The target was a DUF952 domain-containing protein from Actinomycetes.

Target sequence, possibly a single domain of the protein: MSDPILHLTQRYQWDAARAQGVYEISTRGRTLQQEGFIHCSTRTQLPRTAAAFYADLDDLVVLVVDPDRLAVPVRYEAAEPGGEEFPHVYGPIPVEAVVGVEPWR

Starting nanobody, numbered sequentially rather than by an antibody scheme: QVQLQESGGGLVQPGGSLRLSCAASGRTDGTYGTSWFRQAPGKEREFVAVASRSGRTTFYADSVQGRFTVSRDDAKNTVYLQMNSLKPEDTAVYYCAIGDKPGPPGTYSYWGQGTQVTVSA

Folding the sequences together gives this model.
């Protein structure tokens, strides 16, 4: 398995995806369709994203995604040239690609 | 819309302390946590620390963990970076940044102008 990529989300969003077979939320409050890709993190990147942008939310989970199970590209991209690169998934994540679900905190 | 003003930089000897301030003004409703970054000459900007909007959740880069503390004074709309046990490697321009939508560090909408910290060996 290639190194997994992580996606922080609210539990209810994951519950809905399990019922539908596919996960399509990019960040809190923004869909894949709105953003064009799903924002993800490496394990070392995740805590600062959580502190900066998710600290007001309870009941968060971390989706552990196996990139080898995706039918769409994963690109490591920065918001600006020379900036830190984050994994972006350019399409829906099938629930079968989620190989683990961890509680956040 | 949101303006950030850093202050508190200066020259300090190794082992010394400084406290940086990041004062926010303008329309701050709907903003998220405040992050500190630093950039030394010839190097890329690197993450230092973050405090959540409420100040209750924090996270630090490994290189500063245990030496730096980030905190928030909500009444003054100001975030502080307390820097203790300073080393020459901490010499840099320090910036604060705030985003108005969730995202990775490169999505910060507002940045201060920076404050110089120099730790002389």
């Amino acid at each position: 398995m290639s190194d997994p990529i992580l996606h922080l989300t609210q539990r209810y969003q994951w519950d809905a995806a399990r019922a539908q077979g596919v996960y399509e939320i990019s960040t809190r409050g923004r869909t894949l369709q709105q953003e064009g890709f799903i924002h993800c993190s490496t394990r070392t990147q995740l805590p600062r994203t959580a502190a900066a942008f998710y600290a007001d939310l309870d009941d968060l989970v971390v989706l552990v995604v196996d990139p080898d199970r995706l039918a769409v590209p994963v690109r490591y991209e920065a918001a600006e040239p020379g900036g830190e690169e984050f994994p972006h998934v350019y399409g829906p994540i099938p629930v079968e690609a989620v190989v683990g679900v961890e509680p956040w905190r | 819309q949101v303006q950030l003003q850093e202050s508190g930089g200066g020259l300090v000897q190794p082992g010394g302390s400084l406290r940086l301030s990041c004062a926010a003004s303008g329309r701050t409703d709907g903003t998220y946590g405040t992050s500190w970054f630093r950039q030394a000459p010839g190097k890329e900007r690197e993450f230092v620390a973050v405090a959540s909007r409420s100040g209750r959740t924090t996270f630090y880069a490994d290189s500063v963990q245990g030496r730096f503390t980030v905190s928030r004074d909500d009444a003054k709309n100001t975030v502080y970076l307390q820097m203790n046990s300073l080393k020459p490697e901490d010499t840099a321009v320090y910036y604060c940044a705030i985003g108005d939508k969730p995202g990775p560090p490169g999505t910060y909408s507002y940045w201060g102008q920076g404050t110089q910290v120099t730790v002389s060996a």

All structures and outcomes described here were computed, and no affinity was measured.

The first trial combined Phe59→Glu/Gly103→Arg and came out far behind the starting design in the prediction. In CDR2, Phe59 had rested against the target's Pro47 and Arg48, while Gly103 in CDR3 had only grazed the target's Phe53. The variant could not be placed reliably on the target, so there were no new contacts to interpret, and neither edit could be blamed individually.

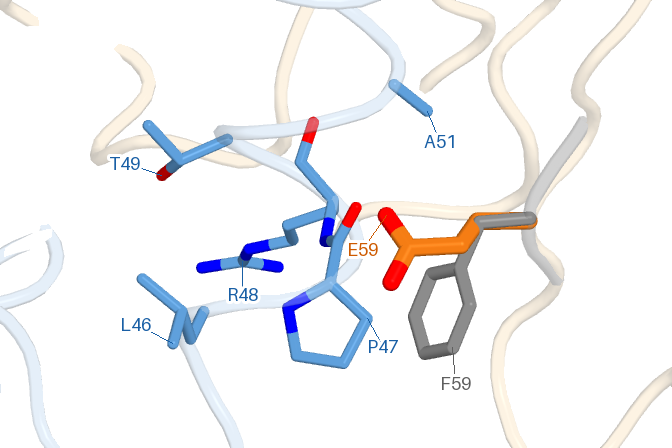
Phe59→Glu laid onto the earlier pose near target Pro47, Arg48 and Ala51, with the old side chain in gray, the new one in orange and target residues in blue. The close-ups each come from a single predicted structure, whose polar contacts are dashed; the description keeps to bonds found in a majority of the models.

With Gly103→Arg/Gly106→Lys, predicted affinity decreased sharply. These CDR3 glycines had been in faint contact with the target's Phe53 and Ala79, respectively, and the variant had no dependable pose. Glycine allows tight turns that other residues resist, so replacing both with long, positive side chains may have disturbed the loop. The starting design remained the parent sequence.

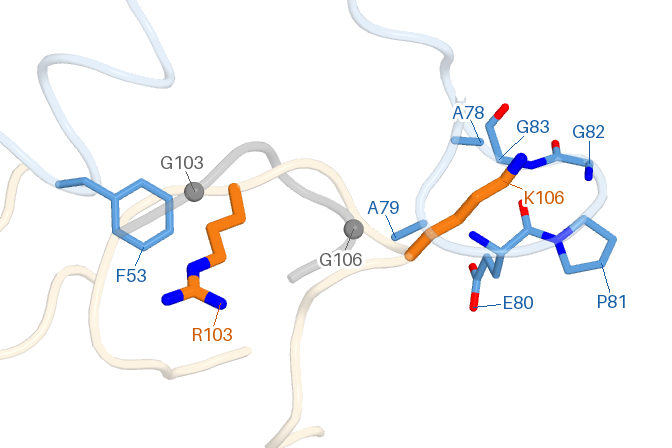
Gly103→Arg/Gly106→Lys laid onto the earlier pose, with target Phe53 and the stretch from Ala78 to Gly83.

Phe59→Glu/Pro102→Gln scored above the starting design and became the parent sequence. Glu59 kept the contact with the target's Pro47 but not with Arg48. In CDR3, Pro102 had lain against the target's Arg28 and Phe53, whereas Gln102 only brushed Arg30, and the binder's Pro105 now met Arg28 and Phe53. The binder's Val50 and Pro104 lost contact with target Arg48 and His39, respectively. Removing a proline may have let CDR3 settle differently, but this trial could not divide the credit between the edits.

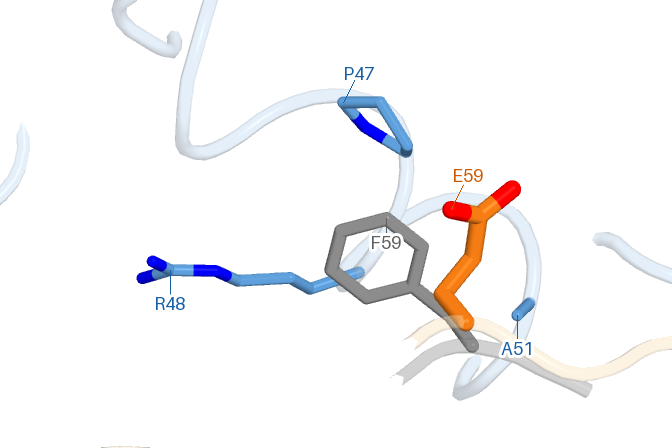
Phe59→Glu beside the target's Pro47, Arg48 and Ala51.

Tyr108→Met, in CDR3, was predicted to be harmful. Both side chains lay against the target's Phe53, and the variant added a contact between the binder's Thr107 and the target's Ala79. A flat, rigid ring probably suited Phe53 better than a flexible methionine did.

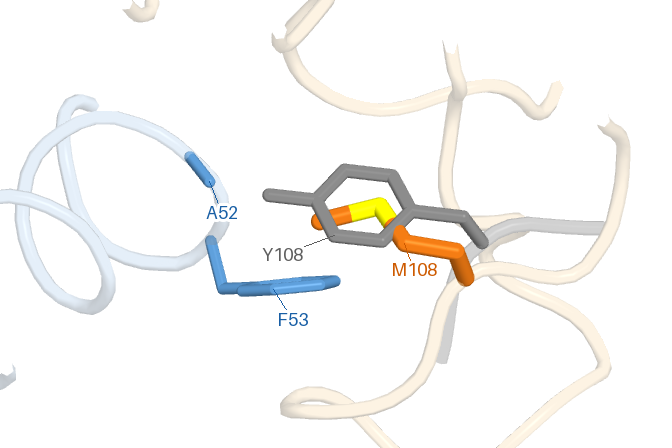
Tyr108→Met with the target's Ala52 and Phe53.

The next trial, Gln102→Thr, left predicted affinity essentially unchanged. The light touch of Gln102 on the target's Arg30 became a hydrogen bond involving the backbone. That bond brought no clear gain, and the position seemed to accept either polar side chain. The parent sequence kept glutamine.

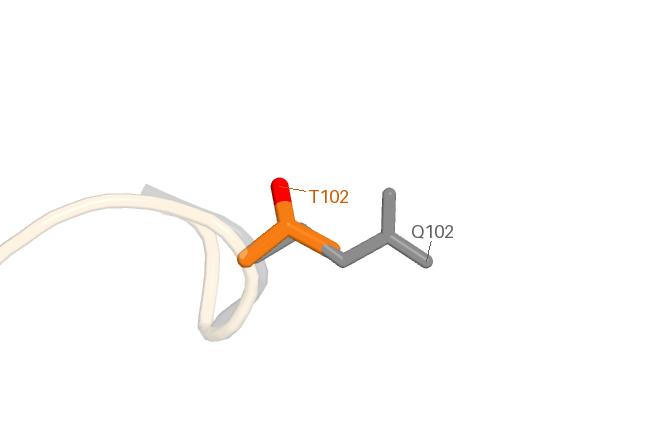
Gln102→Thr, with no target residue close enough to be drawn.

Thr57→Pro/Tyr108→Arg scored far below the parent sequence. Thr57 in CDR2 had sat against the target's Ala51, and Tyr108 against its Phe53, but the variant yielded no trustworthy complex. Proline could have strained the CDR2 backbone, and arginine put a charge where an aromatic ring had met a nonpolar partner. Either or both may have been responsible.

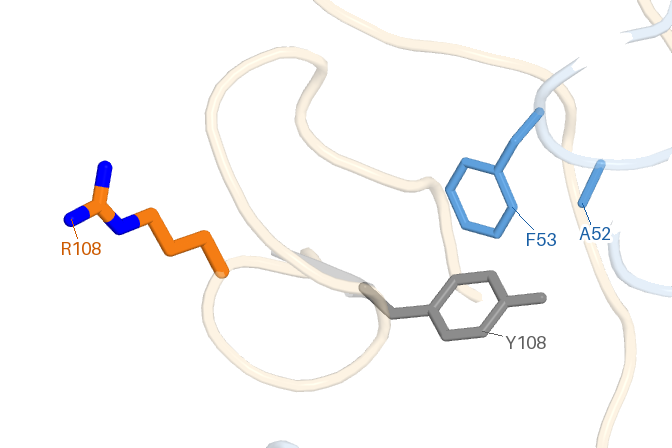
Tyr108→Arg laid onto the earlier pose near the target's Ala52 and Phe53.

In CDR1, Tyr32→Glu came out behind in the prediction. Glu32 still touched the target's Phe53, as the tyrosine had, and formed a salt bridge with its Arg28. Elsewhere, the binder's Lys101 paired with target Asp56, and the binder's Val50 regained target Arg48. Exposed salt bridges often contribute little because water competes for both charges, and these apparently did not make up for losing a ring beside Phe53.

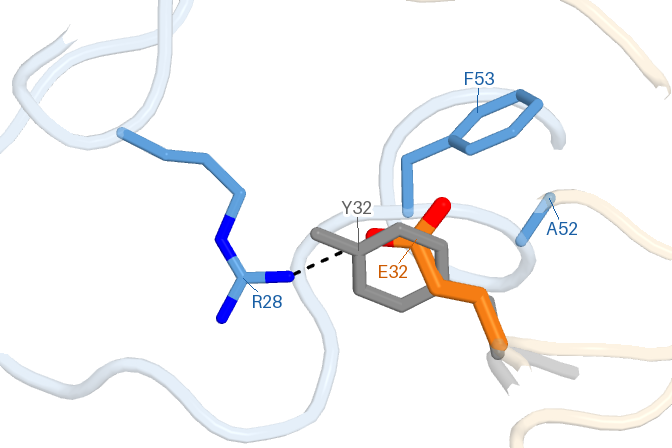
Tyr32→Glu among the target's Arg28, Ala52 and Phe53.

Glu59→Gln caused a large decrease in predicted affinity. Gln59 kept the contact with the target's Pro47 and also reached Arg48, so lost packing was not the explanation. The two side chains are nearly the same shape, which pointed to charge. A carboxylate near the target's positive Arg48 may have been favorable even without a modelled salt bridge.

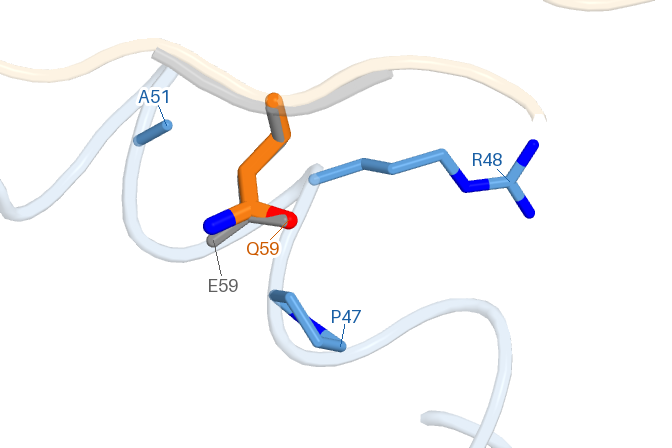
Glu59→Gln next to the target's Pro47, Arg48 and Ala51.

Gly33→Pro was predicted to be very harmful. The backbone of this CDR1 glycine had been hydrogen-bonded to the backbone of the target's Ala52. Pro33 lost that bond and only skimmed target Ala51 and Ala52, although the binder's Thr107 gained a contact with target Ala79. Proline has no amide hydrogen to donate, and its ring takes up room, so it probably prevented the close approach of the two main chains.

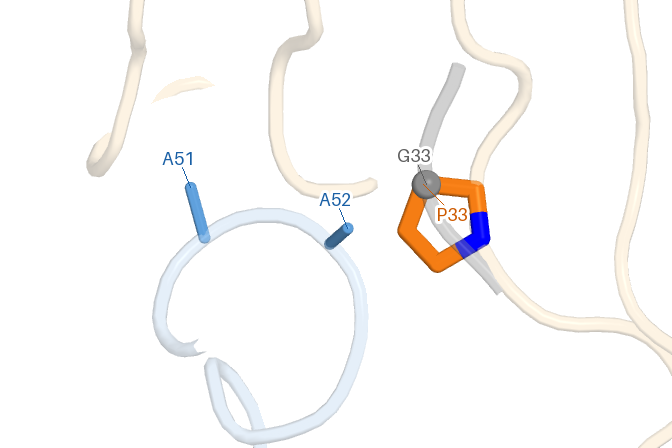
Gly33→Pro facing the target's Ala51 and Ala52.

The pair Thr57→Leu/Gly99→Asn fell far behind the parent sequence in the prediction. Leu57 met the target's Ala55 in place of Ala51, while Asn99 in CDR3 stayed as marginal to the target's Phe53 as the glycine had been. A salt bridge appeared between the binder's Lys101 and target Asp56. Extra bulk at either site might have shifted the fit, but the contacts did not single out a cause.

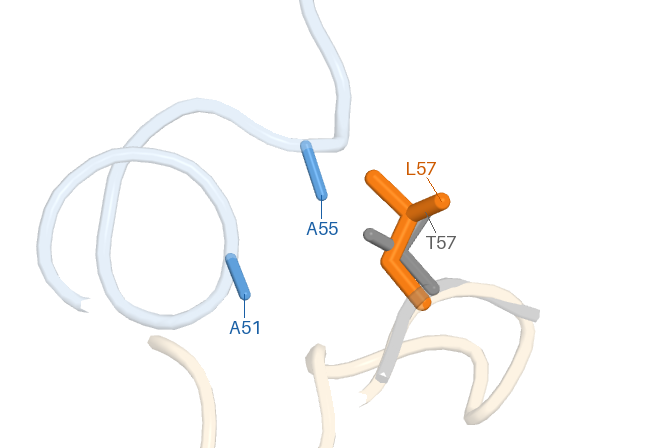
Thr57→Leu with the target's Ala51 and Ala55.

When Glu59→Phe restored the original residue, predicted affinity decreased. Phe59 covered the target's Arg48 as well as Pro47, and the binder's Val50 also returned to Arg48, yet the added packing did not pay. Because Gln102 was left in place, this trial showed that Glu59 made a contribution of its own. Its advantage over both phenylalanine and glutamine fitted a preference for negative charge here.

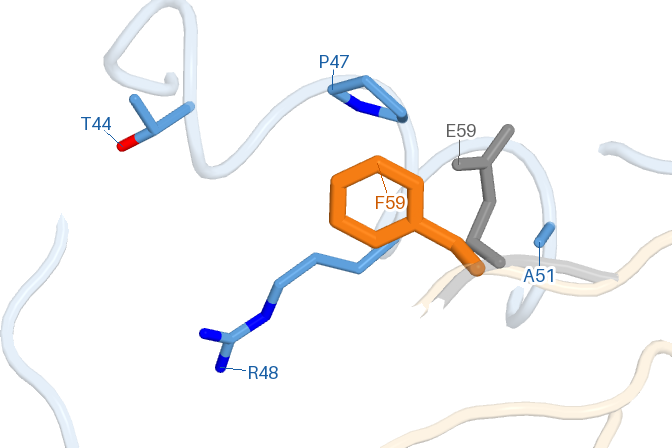
Glu59→Phe near the target's Thr44, Pro47, Arg48 and Ala51.

Glu59→Phe/Thr107→Glu scored below the parent sequence. Phe59 again lay against the target's Pro47 and Arg48, and the binder's Val50 again reached Arg48. In CDR3, Thr107 had been at the fringe of the target's Phe53 and Ala79, whereas Glu107 settled against Ala79. The setback resembled that of Glu59→Phe alone, so Glu107 offered no rescue and showed no clear effect of its own.

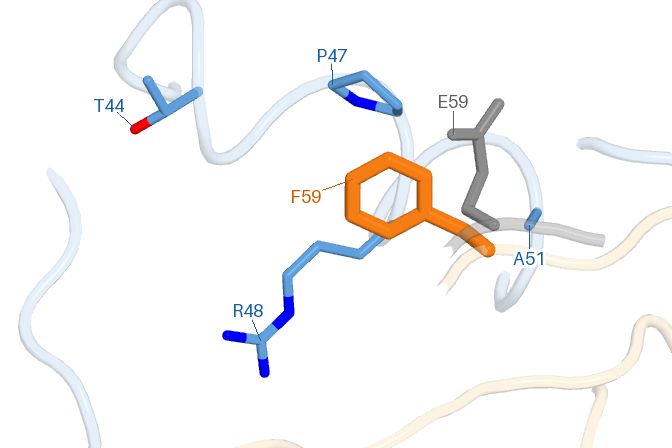
Glu59→Phe, from the paired edit, near the target's Thr44, Pro47, Arg48 and Ala51.

Predicted affinity dropped steeply with Ser52→Lys. This small CDR2 residue had made only glancing contact with the target's Ala51 and Ala55, and with lysine no convincing binding arrangement emerged. There was probably too little room for a long, charged side chain against these alanines. A position with little direct contact could evidently still be sensitive.

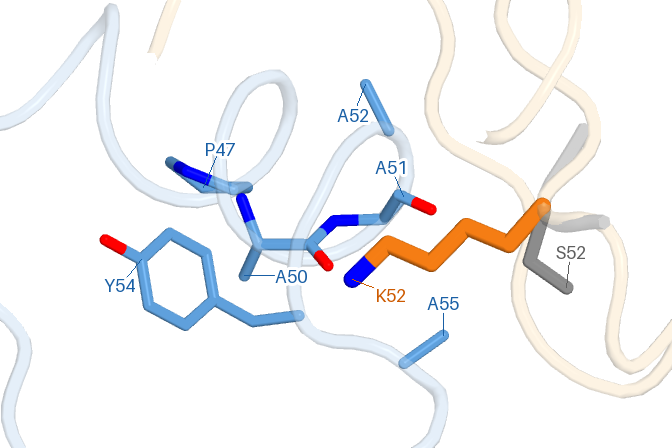
Ser52→Lys laid onto the earlier pose, with target residues including Ala51, Ala52, Tyr54 and Ala55.

Val50→Ile/Pro105→Glu came out far behind in the prediction. Val50 in CDR2 had fitted against the target's Ala51 and Ala52, and Pro105 had nestled among its Thr27, Arg28, Phe53 and Tyr54. The variant's placement was too uncertain to interpret. Isoleucine may have crowded the alanines, or glutamate may have been too large and polar for a partly aromatic site, and the trial could not distinguish these possibilities.

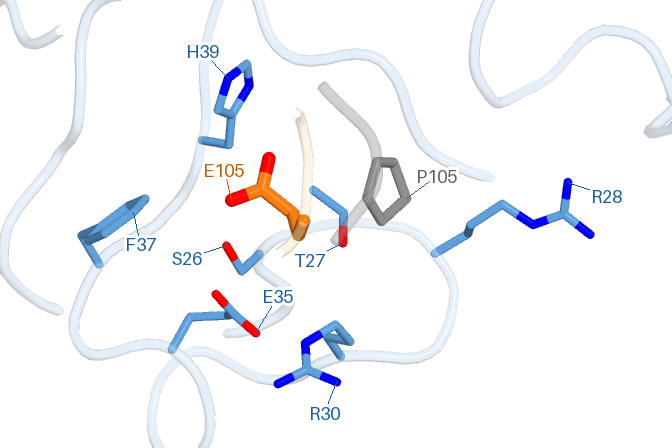
Pro105→Glu with target residues including Thr27, Arg28, Arg30 and Glu35.

Gly103→Arg, made on its own, was predicted to be helpful and was carried into the parent sequence. Gly103 had lacked a consistent target contact. Arg103 just reached the target's Arg30, and the binder's Gln102 gained a hydrogen bond to Arg30 involving the backbone. A faint contact between like charges hardly explained the gain, which may instead have come from a steadier loop. This variant differed from that of the first trial only in having glutamine rather than proline at 102, so Arg103 appeared to depend on its neighbor.

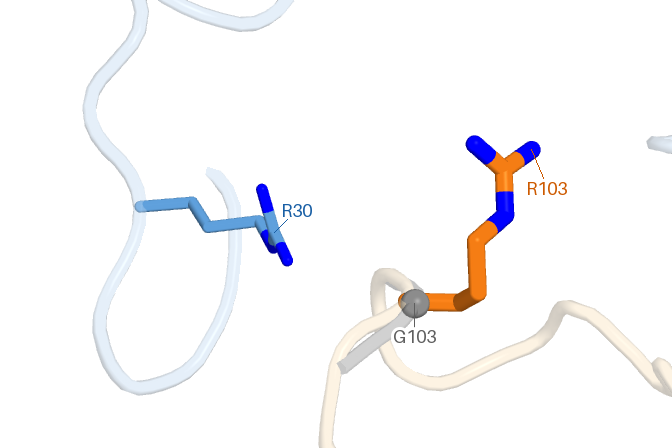
Gly103→Arg beside the target's Arg30.

Tyr32→Phe/Pro105→Ser scored below the new parent sequence. Phe32 kept the contact with the target's Phe53 and added Arg28, while Ser105 retained target Thr27, Phe53 and Tyr54 but lost Arg28. A serine hydroxyl may have been poorly suited to those aromatic surroundings, or the hydroxyl of Tyr32 may have mattered. Neither edit was tested alone.

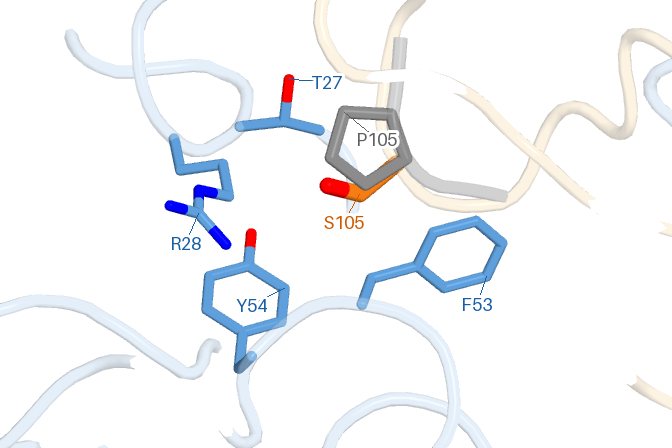
Pro105→Ser among the target's Thr27, Arg28, Phe53 and Tyr54.

Arg103→Lys was predicted to be harmless, though it brought no benefit. Lysine made the same slight contact with the target's Arg30, and the binder's Glu59 and Thr107 picked up target Ala51 and Ala79, respectively. Arginine's guanidinium group was apparently not essential, since another long, positive side chain served about as well. Arg103 stayed in the parent sequence.

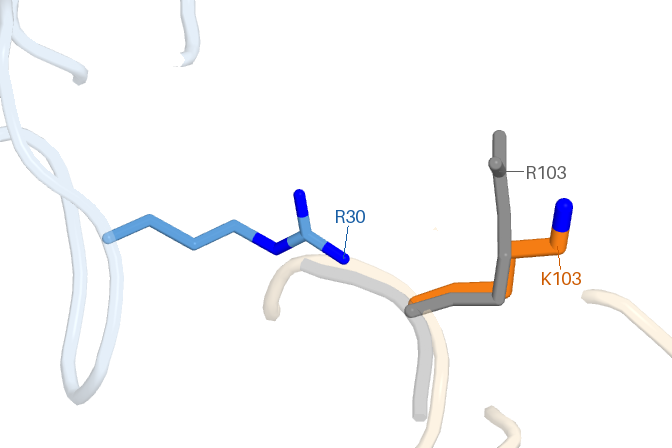
Arg103→Lys near the target's Arg30.

With Pro105→Ala, predicted affinity increased, and the edit was kept. Ala105 met the same target residues as proline, namely Thr27, Arg28, Phe53 and Tyr54, so the contacts alone did not explain the improvement. Alanine may have supplied a small nonpolar group while allowing the backbone more freedom. That reading was consistent with the poorer variants containing serine or glutamate here, although each of those carried a second edit.

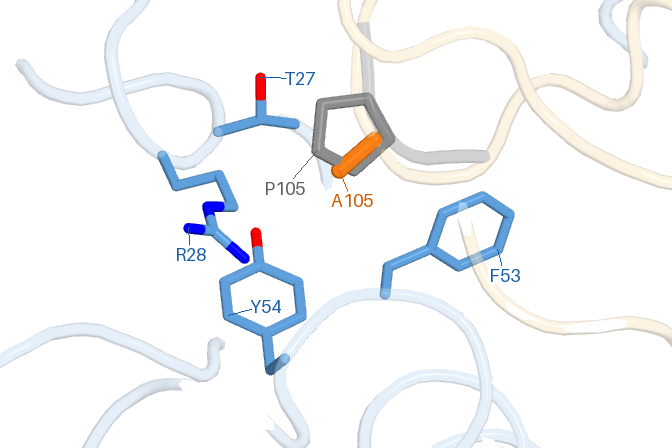
Pro105→Ala among the target's Thr27, Arg28, Phe53 and Tyr54.

The best design overall carried Phe59→Glu/Pro102→Gln/Gly103→Arg/Pro105→Ala and came out far ahead of the starting design in the prediction, with a confidently modelled interface.

Final sequence: QVQLQESGGGLVQPGGSLRLSCAASGRTDGTYGTSWFRQAPGKEREFVAVASRSGRTTEYADSVQGRFTVSRDDAKNTVYLQMNSLKPEDTAVYYCAIGDKQRPAGTYSYWGQGTQVTVSA

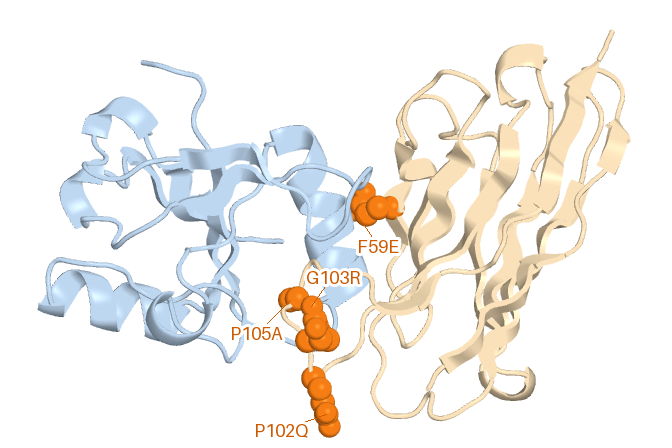
The whole final complex, with the target in pale blue, the binder in pale orange and the side chains that differ from the start as orange spheres.

The predictions favored a binder that fitted closely against the target's helical stretch from Pro47 to Phe53 and the neighboring loops. Around the target's Phe53, they favored aromatic side chains at binder positions 32 and 108 and a small nonpolar one at 105, where alanine did best. Beside the target's Ala51 and Ala52, they favored keeping the compact Gly33, Val50, Ser52 and Thr57, including the backbone hydrogen bond of Gly33, although edits at 50 and 57 were only tried in pairs.

Near the target's Pro47 and Arg48, the predictions preferred negatively charged glutamate at binder position 59. In CDR3, they accepted glutamine or threonine at 102 and, with glutamine there, favored arginine or lysine at 103. The final model also relied on untested binder positions, with framework Phe47 against target Arg48, framework Arg45 in a salt bridge with target Glu80, and Pro104 against target Arg30 and Glu35.

The predictions argued against proline at binder position 33, a long charged side chain at 52, glutamine or phenylalanine at 59, and Arg103 next to Pro102. They also disfavored giving up the rings at 32 or 108, even in exchange for new salt bridges or additional contacts.